The target is FAD assembly factor SdhE from Cardiobacteriaceae.

Target sequence: MNPRLAWLSRRGIKELDIVLQSYLQDDYADAPPAEQQAFASLLEYQDPDILDRLFHGVEDSNAQIAALVVRLRGR

Starting nanobody, numbered sequentially along the chain: EVQLVESGGGLVKPGGSLRLSCAASGRTISAANLAWFRQAPGKEREFVSAIFRDGELLYADSVKGRFTISRDNAKNSLYLQMNSLRAEDTAVYYCAARVYLVLSGRLYSRIYWGQGTLVTVSS

Predicted structure:
């Protein structure tokens, strides 16, 4: 597990932490490089923006981030 | 506003030990997730260690077994005990705190950084 990403994934918001940490633990290492980059980019967002995409129906204009978000919502 | 001030850096020989401190002011950091990062000359800042509010610990592989992170909530402080120091540990060490805020009913987080303390490991 990448410790920098583990630090960045832990937001202190339970519903985000569950989704982000489980993805990092279970899926990240086997994901395509483009998806890995999208995950790192998503972690640069402010918490409300991540919440909006995961739980409030907001679509991202970046296609790779949007595809990642669909995978994260299915968890 | 959180202010973080590192101390305890210095010159030490290989195999030696140092203890870094990070004093926080402005807010209690008892609920914060805390970390140490370091930046060697000409390199990017890299993760060293973290301690989460629930007590979970993380260490970079390069320091595992040699460095110990700890916090003292009563003193509003973060520590890094560094043992068996090597030349490649030479860097400016920064503490970081991820602090949580509620603004307009929404939860945000922000990372605050200290100014850094220089650790030089040399013969």
């Amino acid at each position: 597990m990448n410790p920098r990403l583990a630090w960045l994934s832990r937001r202190g918001i339970k519903e985000l932490d569950i989704v982000l940490q489980s993805y990092l633990q279970d899926d990240y290492a086997d994901a395509p490089p483009a998806e890995q980059q999208a995950f790192a980019s998503l972690l640069e967002y402010q918490d409300p923006d991540i919440l909006d995409r995961l739980f409030h129906g907001v679509e991202d204009s970046n296609a790779q981030i949007a595809a990642l978000v669909v995978r994260l919502r299915g968890r | 506003e959180v202010q973080l001030v590192e101390s305890g850096g210095g010159l030490v020989k290989p195999g030696g030990s140092l203890r870094l401190s990070c004093a926080a002011s402005g807010r209690t950091i008892s609920a914060a997730n805390l970390a140490w990062f370091r930046q060697a000359p000409g390199k990017e800042r890299e993760f060293v260690s973290a301690i989460f509010r629930d007590g979970e610990l993380l260490y970079a592989d390069s320091v595992k077994g040699r460095f110990t992170i700890s916090r003292d909530n009563a003193k509003n402080s973060l520590y890094l005990q560094m043992n068996s120091l090597r030349a490649e540990d030479t860097a400016v060490y920064y503490c970081a705190a991820r602090v949580y805020l509620v603004l307009s009913g929404r939860l945000y987080s922000r990372i605050y950084w200290g100014q850094g303390t220089l650790v030089t490991v040399s013969s």

All the structures and effects described here are computed rather than measured, so real binding may differ.

The first trial makes two swaps in the binder, Ala31Thr in CDR1 and Asp54Asn in CDR2. Ala31 has no lasting contact with the target, while Asp54 forms a salt bridge with the target's Arg10. The predicted hold is neither tighter nor looser, so the starting design remains the incumbent, the best design so far. Thr31 stays out of contact, and Asn54 hydrogen-bonds to Arg10. A neutral side chain of similar shape can apparently stand in for the acid here.

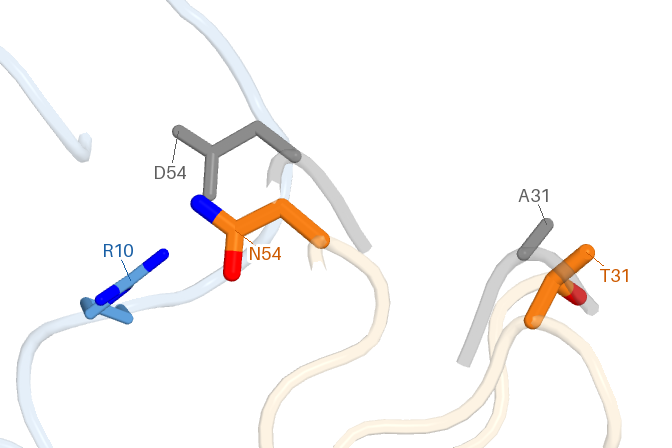
Asp54Asn and Ala31Thr with the target's Arg10, showing old side chains in gray, new ones in orange and target residues in blue. In every panel, a dashed line is a polar contact in that particular model; only those that persist from model to model count as bonds in the text.

Next come Arg98His, Tyr100Val and Arg106Thr, all in the binder's CDR3. Arg98 lies against the target's Arg11 despite their shared positive charge. Tyr100 rests on the target's Arg11 and Gly12 and hydrogen-bonds to the Arg11 backbone, while Arg106 touches the target's Pro48 and pairs with its Asp52. With these swaps, the complex is predicted to stay about as strong as before, and the incumbent stands.

His98 meets the target's Trp7 and Arg11 and hydrogen-bonds to its Arg10 backbone. Val100 reaches only Gly12, and Thr106 just grazes Pro48. Relief from charge repulsion may offset the lost contacts.

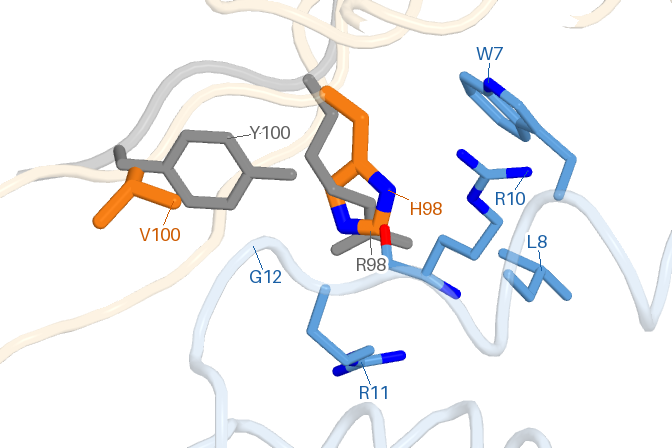
Arg98His and Tyr100Val beside the target's Trp7, Arg10, Arg11 and Gly12.

The third trial trims two hydrophobic side chains, with Leu58Val in CDR2 and Ile111Val in CDR3. Leu58 sits against the target's Ala6, and Ile111 only brushes its Trp7. For this variant, we'd expect stronger binding than the incumbent's, and both swaps carry forward. Val58 lightly touches the target's Pro3 and Ala6, while Val111 settles against Trp7. Smaller side chains may let this target helix seat more snugly, though neither swap can take the credit alone.

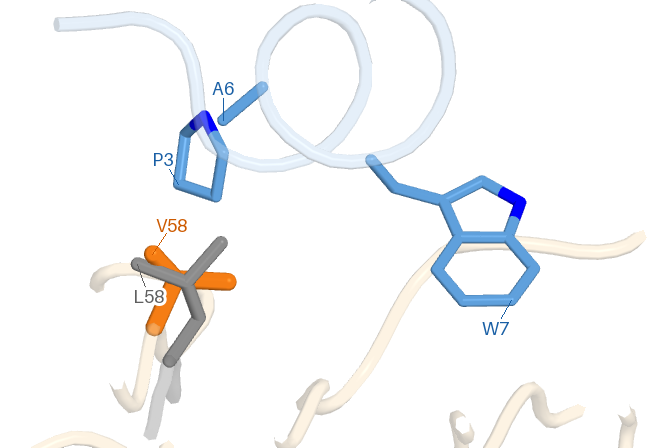
Leu58Val near the target's Pro3, Ala6 and Trp7.

Asn33Ser and Leu34Thr in CDR1 now accompany Asp54Arg. Asn33 leans on the target's Trp7 and hydrogen-bonds to its Arg10 backbone, Leu34 skims Trp7, and Asp54 has its salt bridge to Arg10. Relative to the incumbent, predicted binding deteriorates, and the swaps are dropped. The binder cannot be placed reliably, so its new contacts are unknown. Serine may be too short for the backbone bond, and arginine would put a positive charge where Arg10 had an acidic partner.

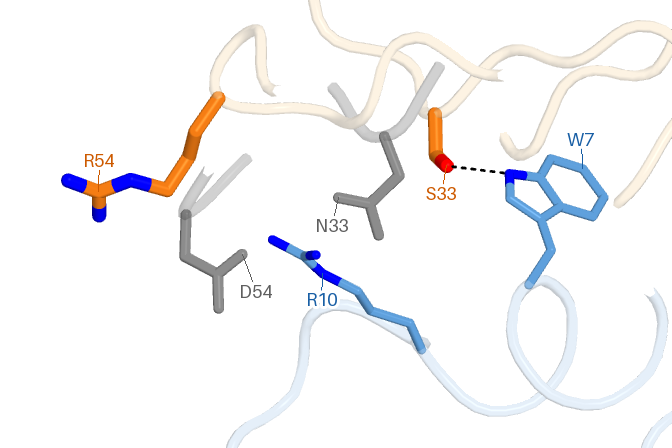
Asn33Ser and Asp54Arg with the target's Trp7 and Arg10.

The fifth trial pairs Asn33Asp with Arg98Asn. In the incumbent, both binder residues touch the target's Trp7, with Asn33 also bonding to its Arg10 backbone and Arg98 lying along its Arg11. The prediction marks this variant as sharply affinity-lowering, and the incumbent stays. No dependable arrangement of the complex emerges. Aspartate lacks the amide that lets asparagine donate a hydrogen bond, and Asn98 offers less surface than arginine, so either swap could be responsible.

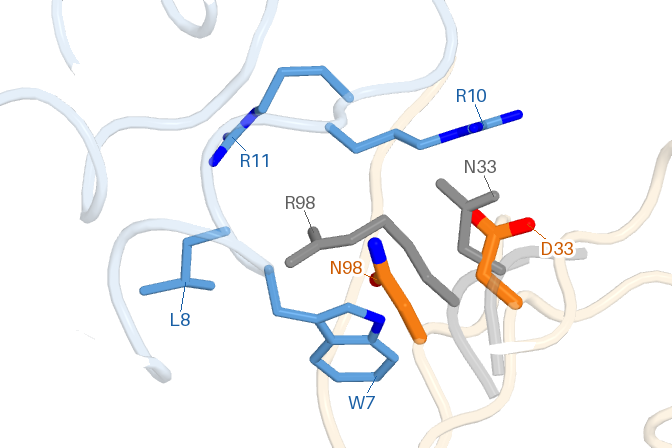
Arg98Asn and Asn33Asp around the target's Trp7, Arg10 and Arg11.

Arg98Lys and Val111Thr alter two CDR3 residues that rest on the target's Trp7, with Arg98 also contacting its Arg11. The bottom line is poorer predicted binding, so neither is kept. The modelled placement is too uncertain to read contacts from. Lysine keeps the charge but loses arginine's flat guanidinium group, while threonine keeps valine's shape but adds polarity. Either could make a less suitable surface for an indole ring.

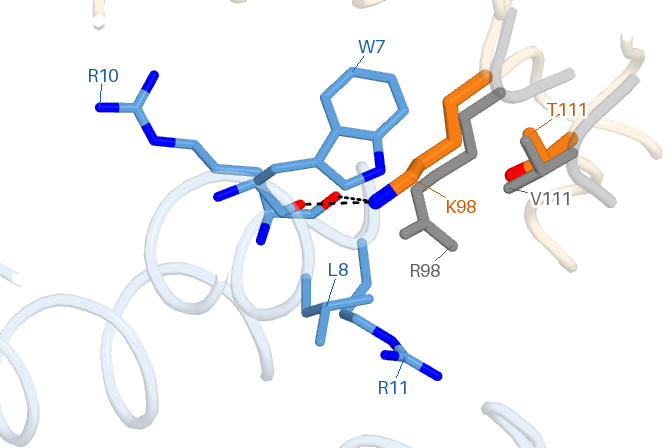
Arg98Lys and Val111Thr next to the target's Trp7, Arg10 and Arg11.

The seventh trial introduces Phe52Tyr and Arg98Tyr. Phe52, in CDR2, nestles against the target's Ala6, Trp7 and Arg10, and the binder's Arg98 spans the target's Trp7 and Arg11. The computed effect is a much looser hold, and the incumbent remains. Without a trustworthy structure the cause is a guess, but an added hydroxyl at 52 or a large, rigid ring at 98 could crowd the space around Trp7.

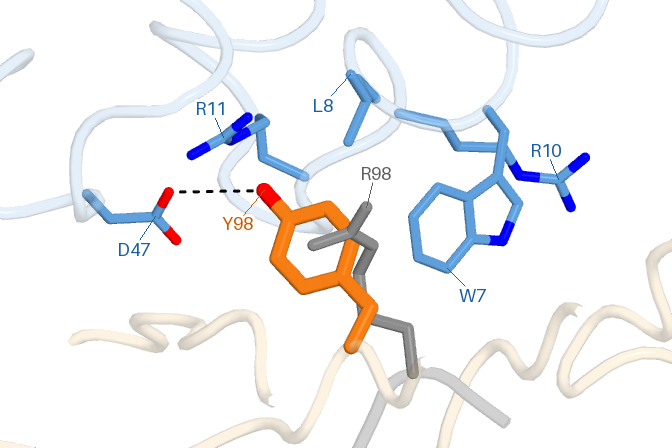
Arg98Tyr among the target's Trp7, Arg10, Arg11 and Asp47.

Three CDR3 swaps follow: Tyr100Ala, Tyr108Arg and Arg110Glu. Tyr100 lies over the target's Arg11 and Gly12, Tyr108 over its Gln46 and Pro48, and Arg110 makes no consistent contact. Owing to these swaps, the complex is predicted to strengthen, and this variant becomes the incumbent.

Ala100 only grazes Gly12, Arg108 keeps the Pro48 contact, and Glu110 stays clear of the target, so the contacts don't explain the gain. Removing bulky rings or redistributing charge may help the loop settle.

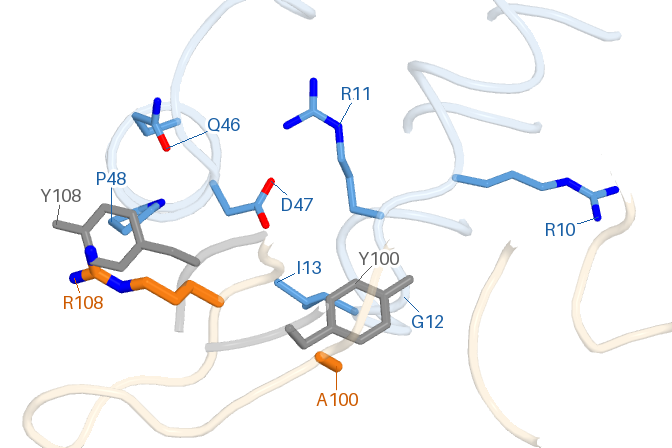
Tyr108Arg and Tyr100Ala with the target's Arg11, Gly12, Gln46 and Pro48.

The ninth trial is a single swap, Arg53Trp, at a CDR2 position with no persistent target contact. We'd expect this variant to bind more weakly than the incumbent, and it is set aside. Trp53 touches the target's Lys14 and hydrogen-bonds to its Asp17. Elsewhere, the binder's Val58 gains contact with the target's Ala6, while framework residue Phe47 loses the target's Arg4. The large ring may shift the binder into a less favorable position, a reminder that new contacts need not mean a better fit.

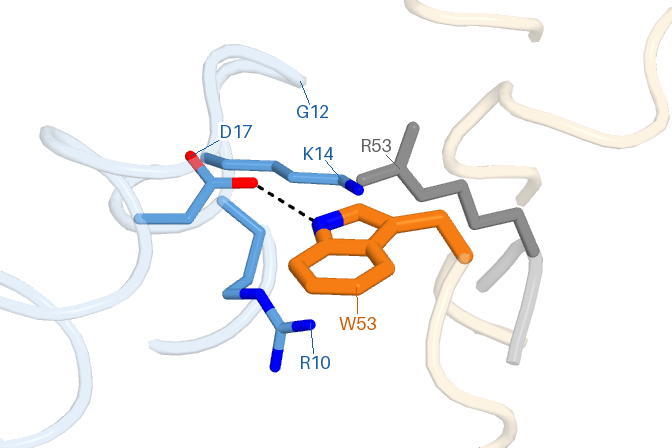
Arg53Trp near the target's Arg10, Lys14 and Asp17.

Arg98Ile comes with Ala100Ser. The binder's Arg98 now hydrogen-bonds to the target's Arg10 backbone as well as touching its Trp7 and Arg11, while Ala100 scarcely reaches the target's Gly12. Against the incumbent, predicted binding deteriorates steeply, and both swaps are discarded. The binder finds no convincing position. Isoleucine removes the repulsion with Arg11, but its branched side chain cannot hydrogen-bond and may fit poorly. Serine's share is unknown.

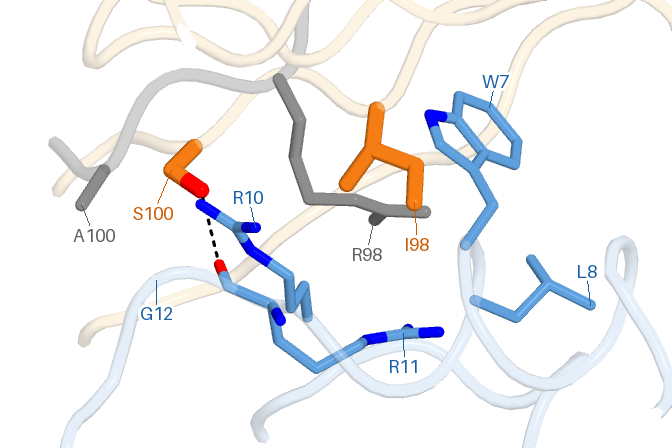
Arg98Ile and Ala100Ser beside the target's Trp7, Arg10, Arg11 and Gly12.

The eleventh trial combines Phe52Tyr with Arg106Tyr. The binder's Phe52 contacts the target's Ala6, Trp7 and Arg10, and Arg106 forms a salt bridge with the target's Asp52. This variant is predicted to be strongly affinity-lowering and is not kept. Its contacts can't be established, though tyrosine cannot replace the charge pairing with Asp52. Both variants carrying Tyr52 fare badly, which casts suspicion on the hydroxyl without isolating it.

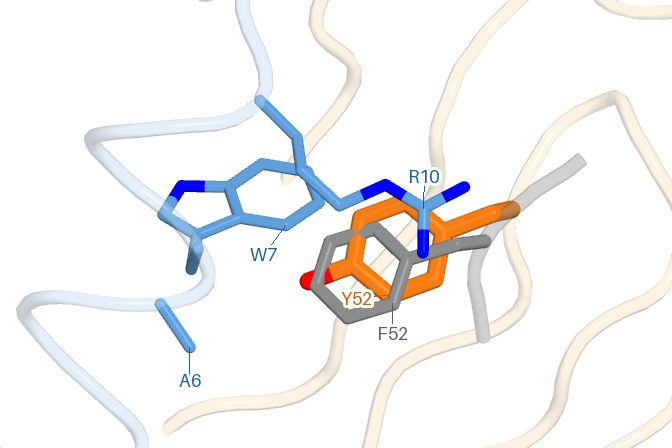
Phe52Tyr with the target's Ala6, Trp7 and Arg10.

Next, Asp54Arg is paired with Arg108Gly. In the binder, Asp54 bridges to the target's Arg10 and Arg108 leans on the target's Pro48. The upshot is poorer modelled binding, leaving the incumbent in place. Arg54 has no stable target contact, and Gly108 merely brushes the target's Ile13 and Asp47. The lost salt bridge and lost Pro48 contact are both plausible costs, and glycine may also make CDR3 floppier.

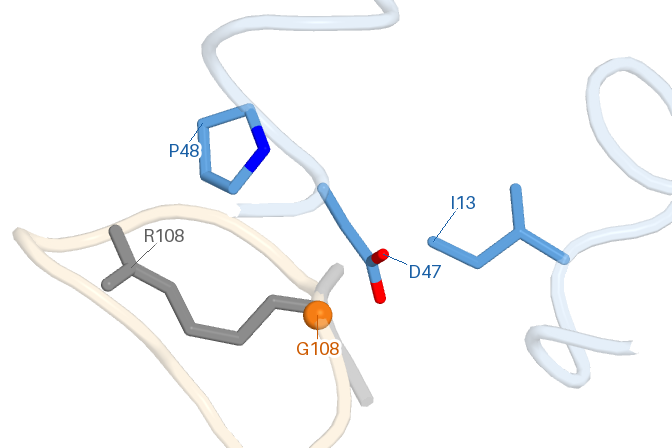
Arg108Gly near the target's Ile13, Asp47 and Pro48.

The thirteenth trial makes one swap, Leu107Arg, where the CDR3 leucine rests against Ile13 in a target loop. The predicted hold is tighter, and the swap joins the incumbent. Arg107 keeps the Ile13 contact and adds a salt bridge to the target's Glu15. Arginine seems to suit this spot because its hydrocarbon stem can do leucine's job while its charged tip reaches a nearby acid.

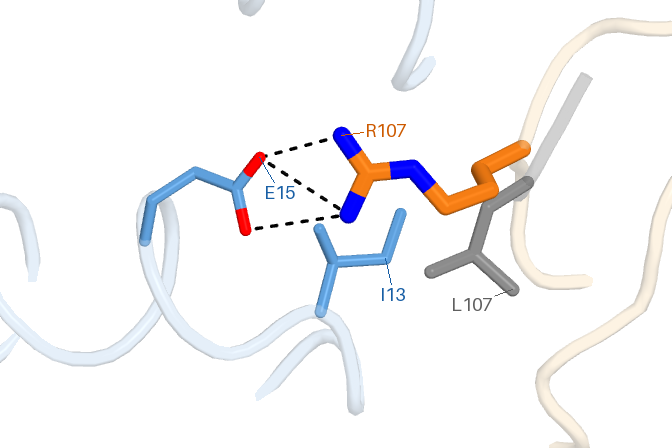
Leu107Arg with the target's Ile13 and Glu15.

Ala35Leu in CDR1 arrives with Asp54Thr and Tyr59Trp in CDR2. Ala35 sits against the target's Trp7, Asp54 pairs with its Arg10, and Tyr59 skims its Pro3. With these swaps, the modelled complex weakens greatly, so the incumbent stays. No reliable binding geometry comes out. Leucine may take up room that Trp7 needs, though the lost charge at 54 and the larger ring at 59 could also contribute.

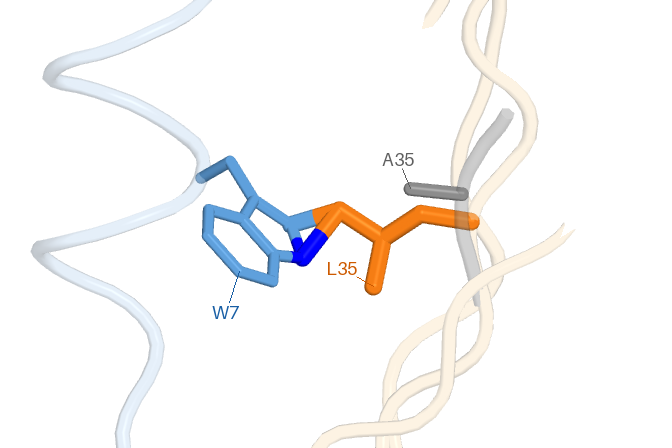
Ala35Leu beside the target's Trp7.

The fifteenth trial tests Ala31Thr alone, at a CDR1 position with no regular target contact. We'd expect binding on par with the incumbent's, and alanine is retained. Thr31 doesn't engage the target either. This makes it less likely that the two swaps in the first trial were masking each other's effects.

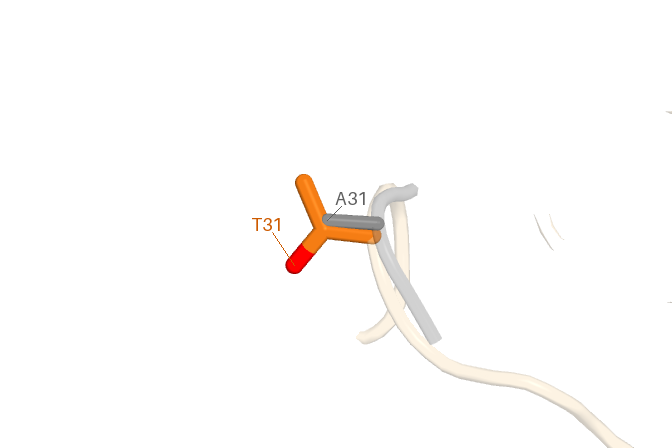
Ala31Thr, with no target residue near enough to draw.

Glu56Lys, Val58Leu and Arg106Thr are tried together. In CDR2, Glu56 forms a salt bridge with the target's Arg10 and Val58 touches its Pro3. In CDR3, Arg106 lies on the target's Pro48, hydrogen-bonds to that residue's backbone and pairs with the target's Asp52. Relative to the incumbent, predicted binding worsens, and none is adopted.

Lys56 puts a positive charge near Arg10, Leu58 touches the target's Pro3 and Ala6, and Thr106 keeps only a nonpolar contact with Pro48. The binder's Ala50 gains contact with the target's Trp7, but its Phe52 loses Ala6 and its Arg98 loses the bond to the Arg10 backbone. Charge reversal is a likely contributor, as are the lost polar bonds.

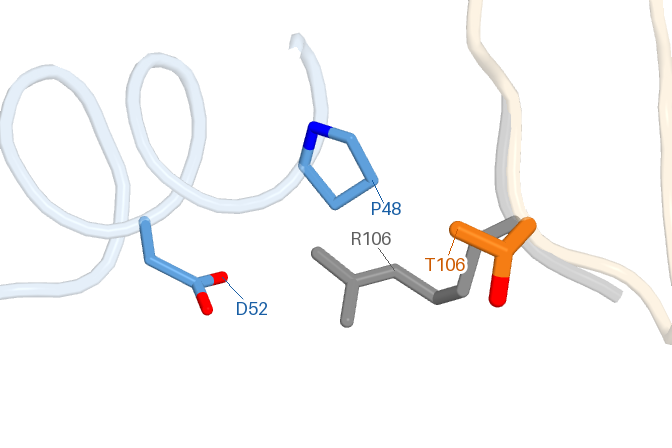
Arg106Thr with the target's Pro48 and Asp52.

The seventeenth trial pairs Ala35Ile with Arg108Val. The binder's Ala35 adjoins the target's Trp7, while Arg108 now hydrogen-bonds to the target's Gln46 besides touching its Pro48. The prediction rates this variant as severely affinity-lowering, and the incumbent stands. The binder's position is unresolved. Isoleucine may crowd Trp7, as suspected for leucine, and valine's side chain cannot bond to Gln46.

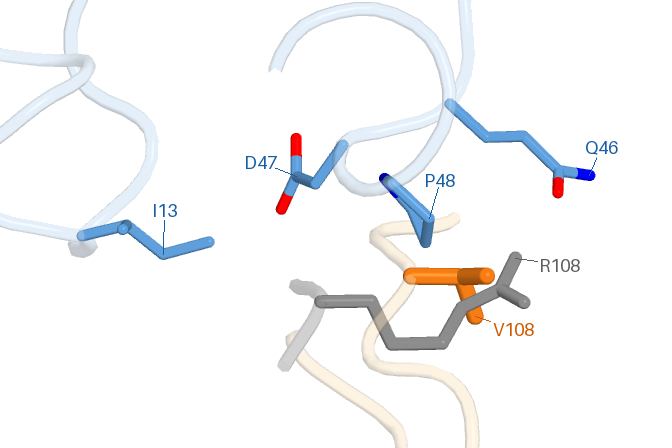
Arg108Val among the target's Ile13, Gln46, Asp47 and Pro48.

The best design overall is therefore the one from the thirteenth trial, carrying Leu58Val, Tyr100Ala, Leu107Arg, Tyr108Arg, Arg110Glu and Ile111Val. It is predicted to bind far better than the starting nanobody, with moderate confidence in the modelled interface.

Final sequence: EVQLVESGGGLVKPGGSLRLSCAASGRTISAANLAWFRQAPGKEREFVSAIFRDGELVYADSVKGRFTISRDNAKNSLYLQMNSLRAEDTAVYYCAARVALVLSGRRRSEVYWGQGTLVTVSS

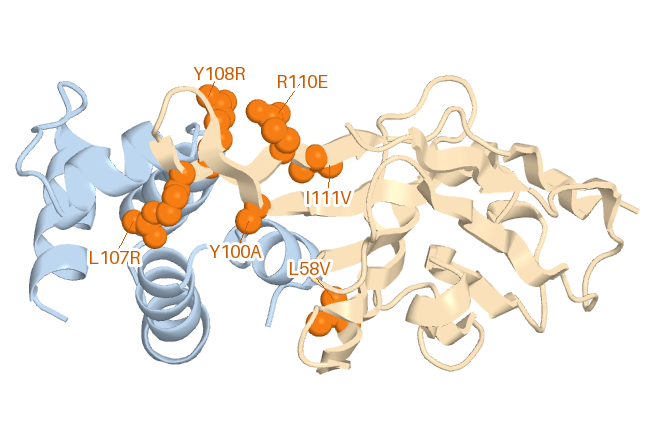
The final complex, with the target in pale blue, the binder in pale orange and side chains that differ from the start as orange spheres.

Against this target, the predictions favor a close-fitting cradle for its Trp7, built from the binder's Asn33, Ala35, Phe37, Phe47, Phe52 and Arg98. They lean toward an amide at 33, a small residue at 35, phenylalanine at 52 and the pair of valines at 58 and 111. At 98, arginine is favored despite the nearby like charge, and histidine appears tolerated. Both offer a flat group that can hydrogen-bond to the target's Arg10 backbone.

Around that cradle, the predictions favor complementary polar groups. The binder's Asp54 and Glu56 meet the target's Arg10, with asparagine acceptable at 54. In CDR3, Arg106, Arg107 and Arg108 reach the target's Asp52, Glu15 and Gln46 respectively, and Ser109 hydrogen-bonds to its Asp47. Arg107 has the clearest support, since it improves predicted binding on its own.

The predictions disfavor tryptophan at binder position 53. They also argue against bulk at 35, tyrosine at 52, positive charge at 54 or 56, glycine or valine at 108, and asparagine, lysine, tyrosine or isoleucine at 98, though each of those warnings rests on swaps made in combination.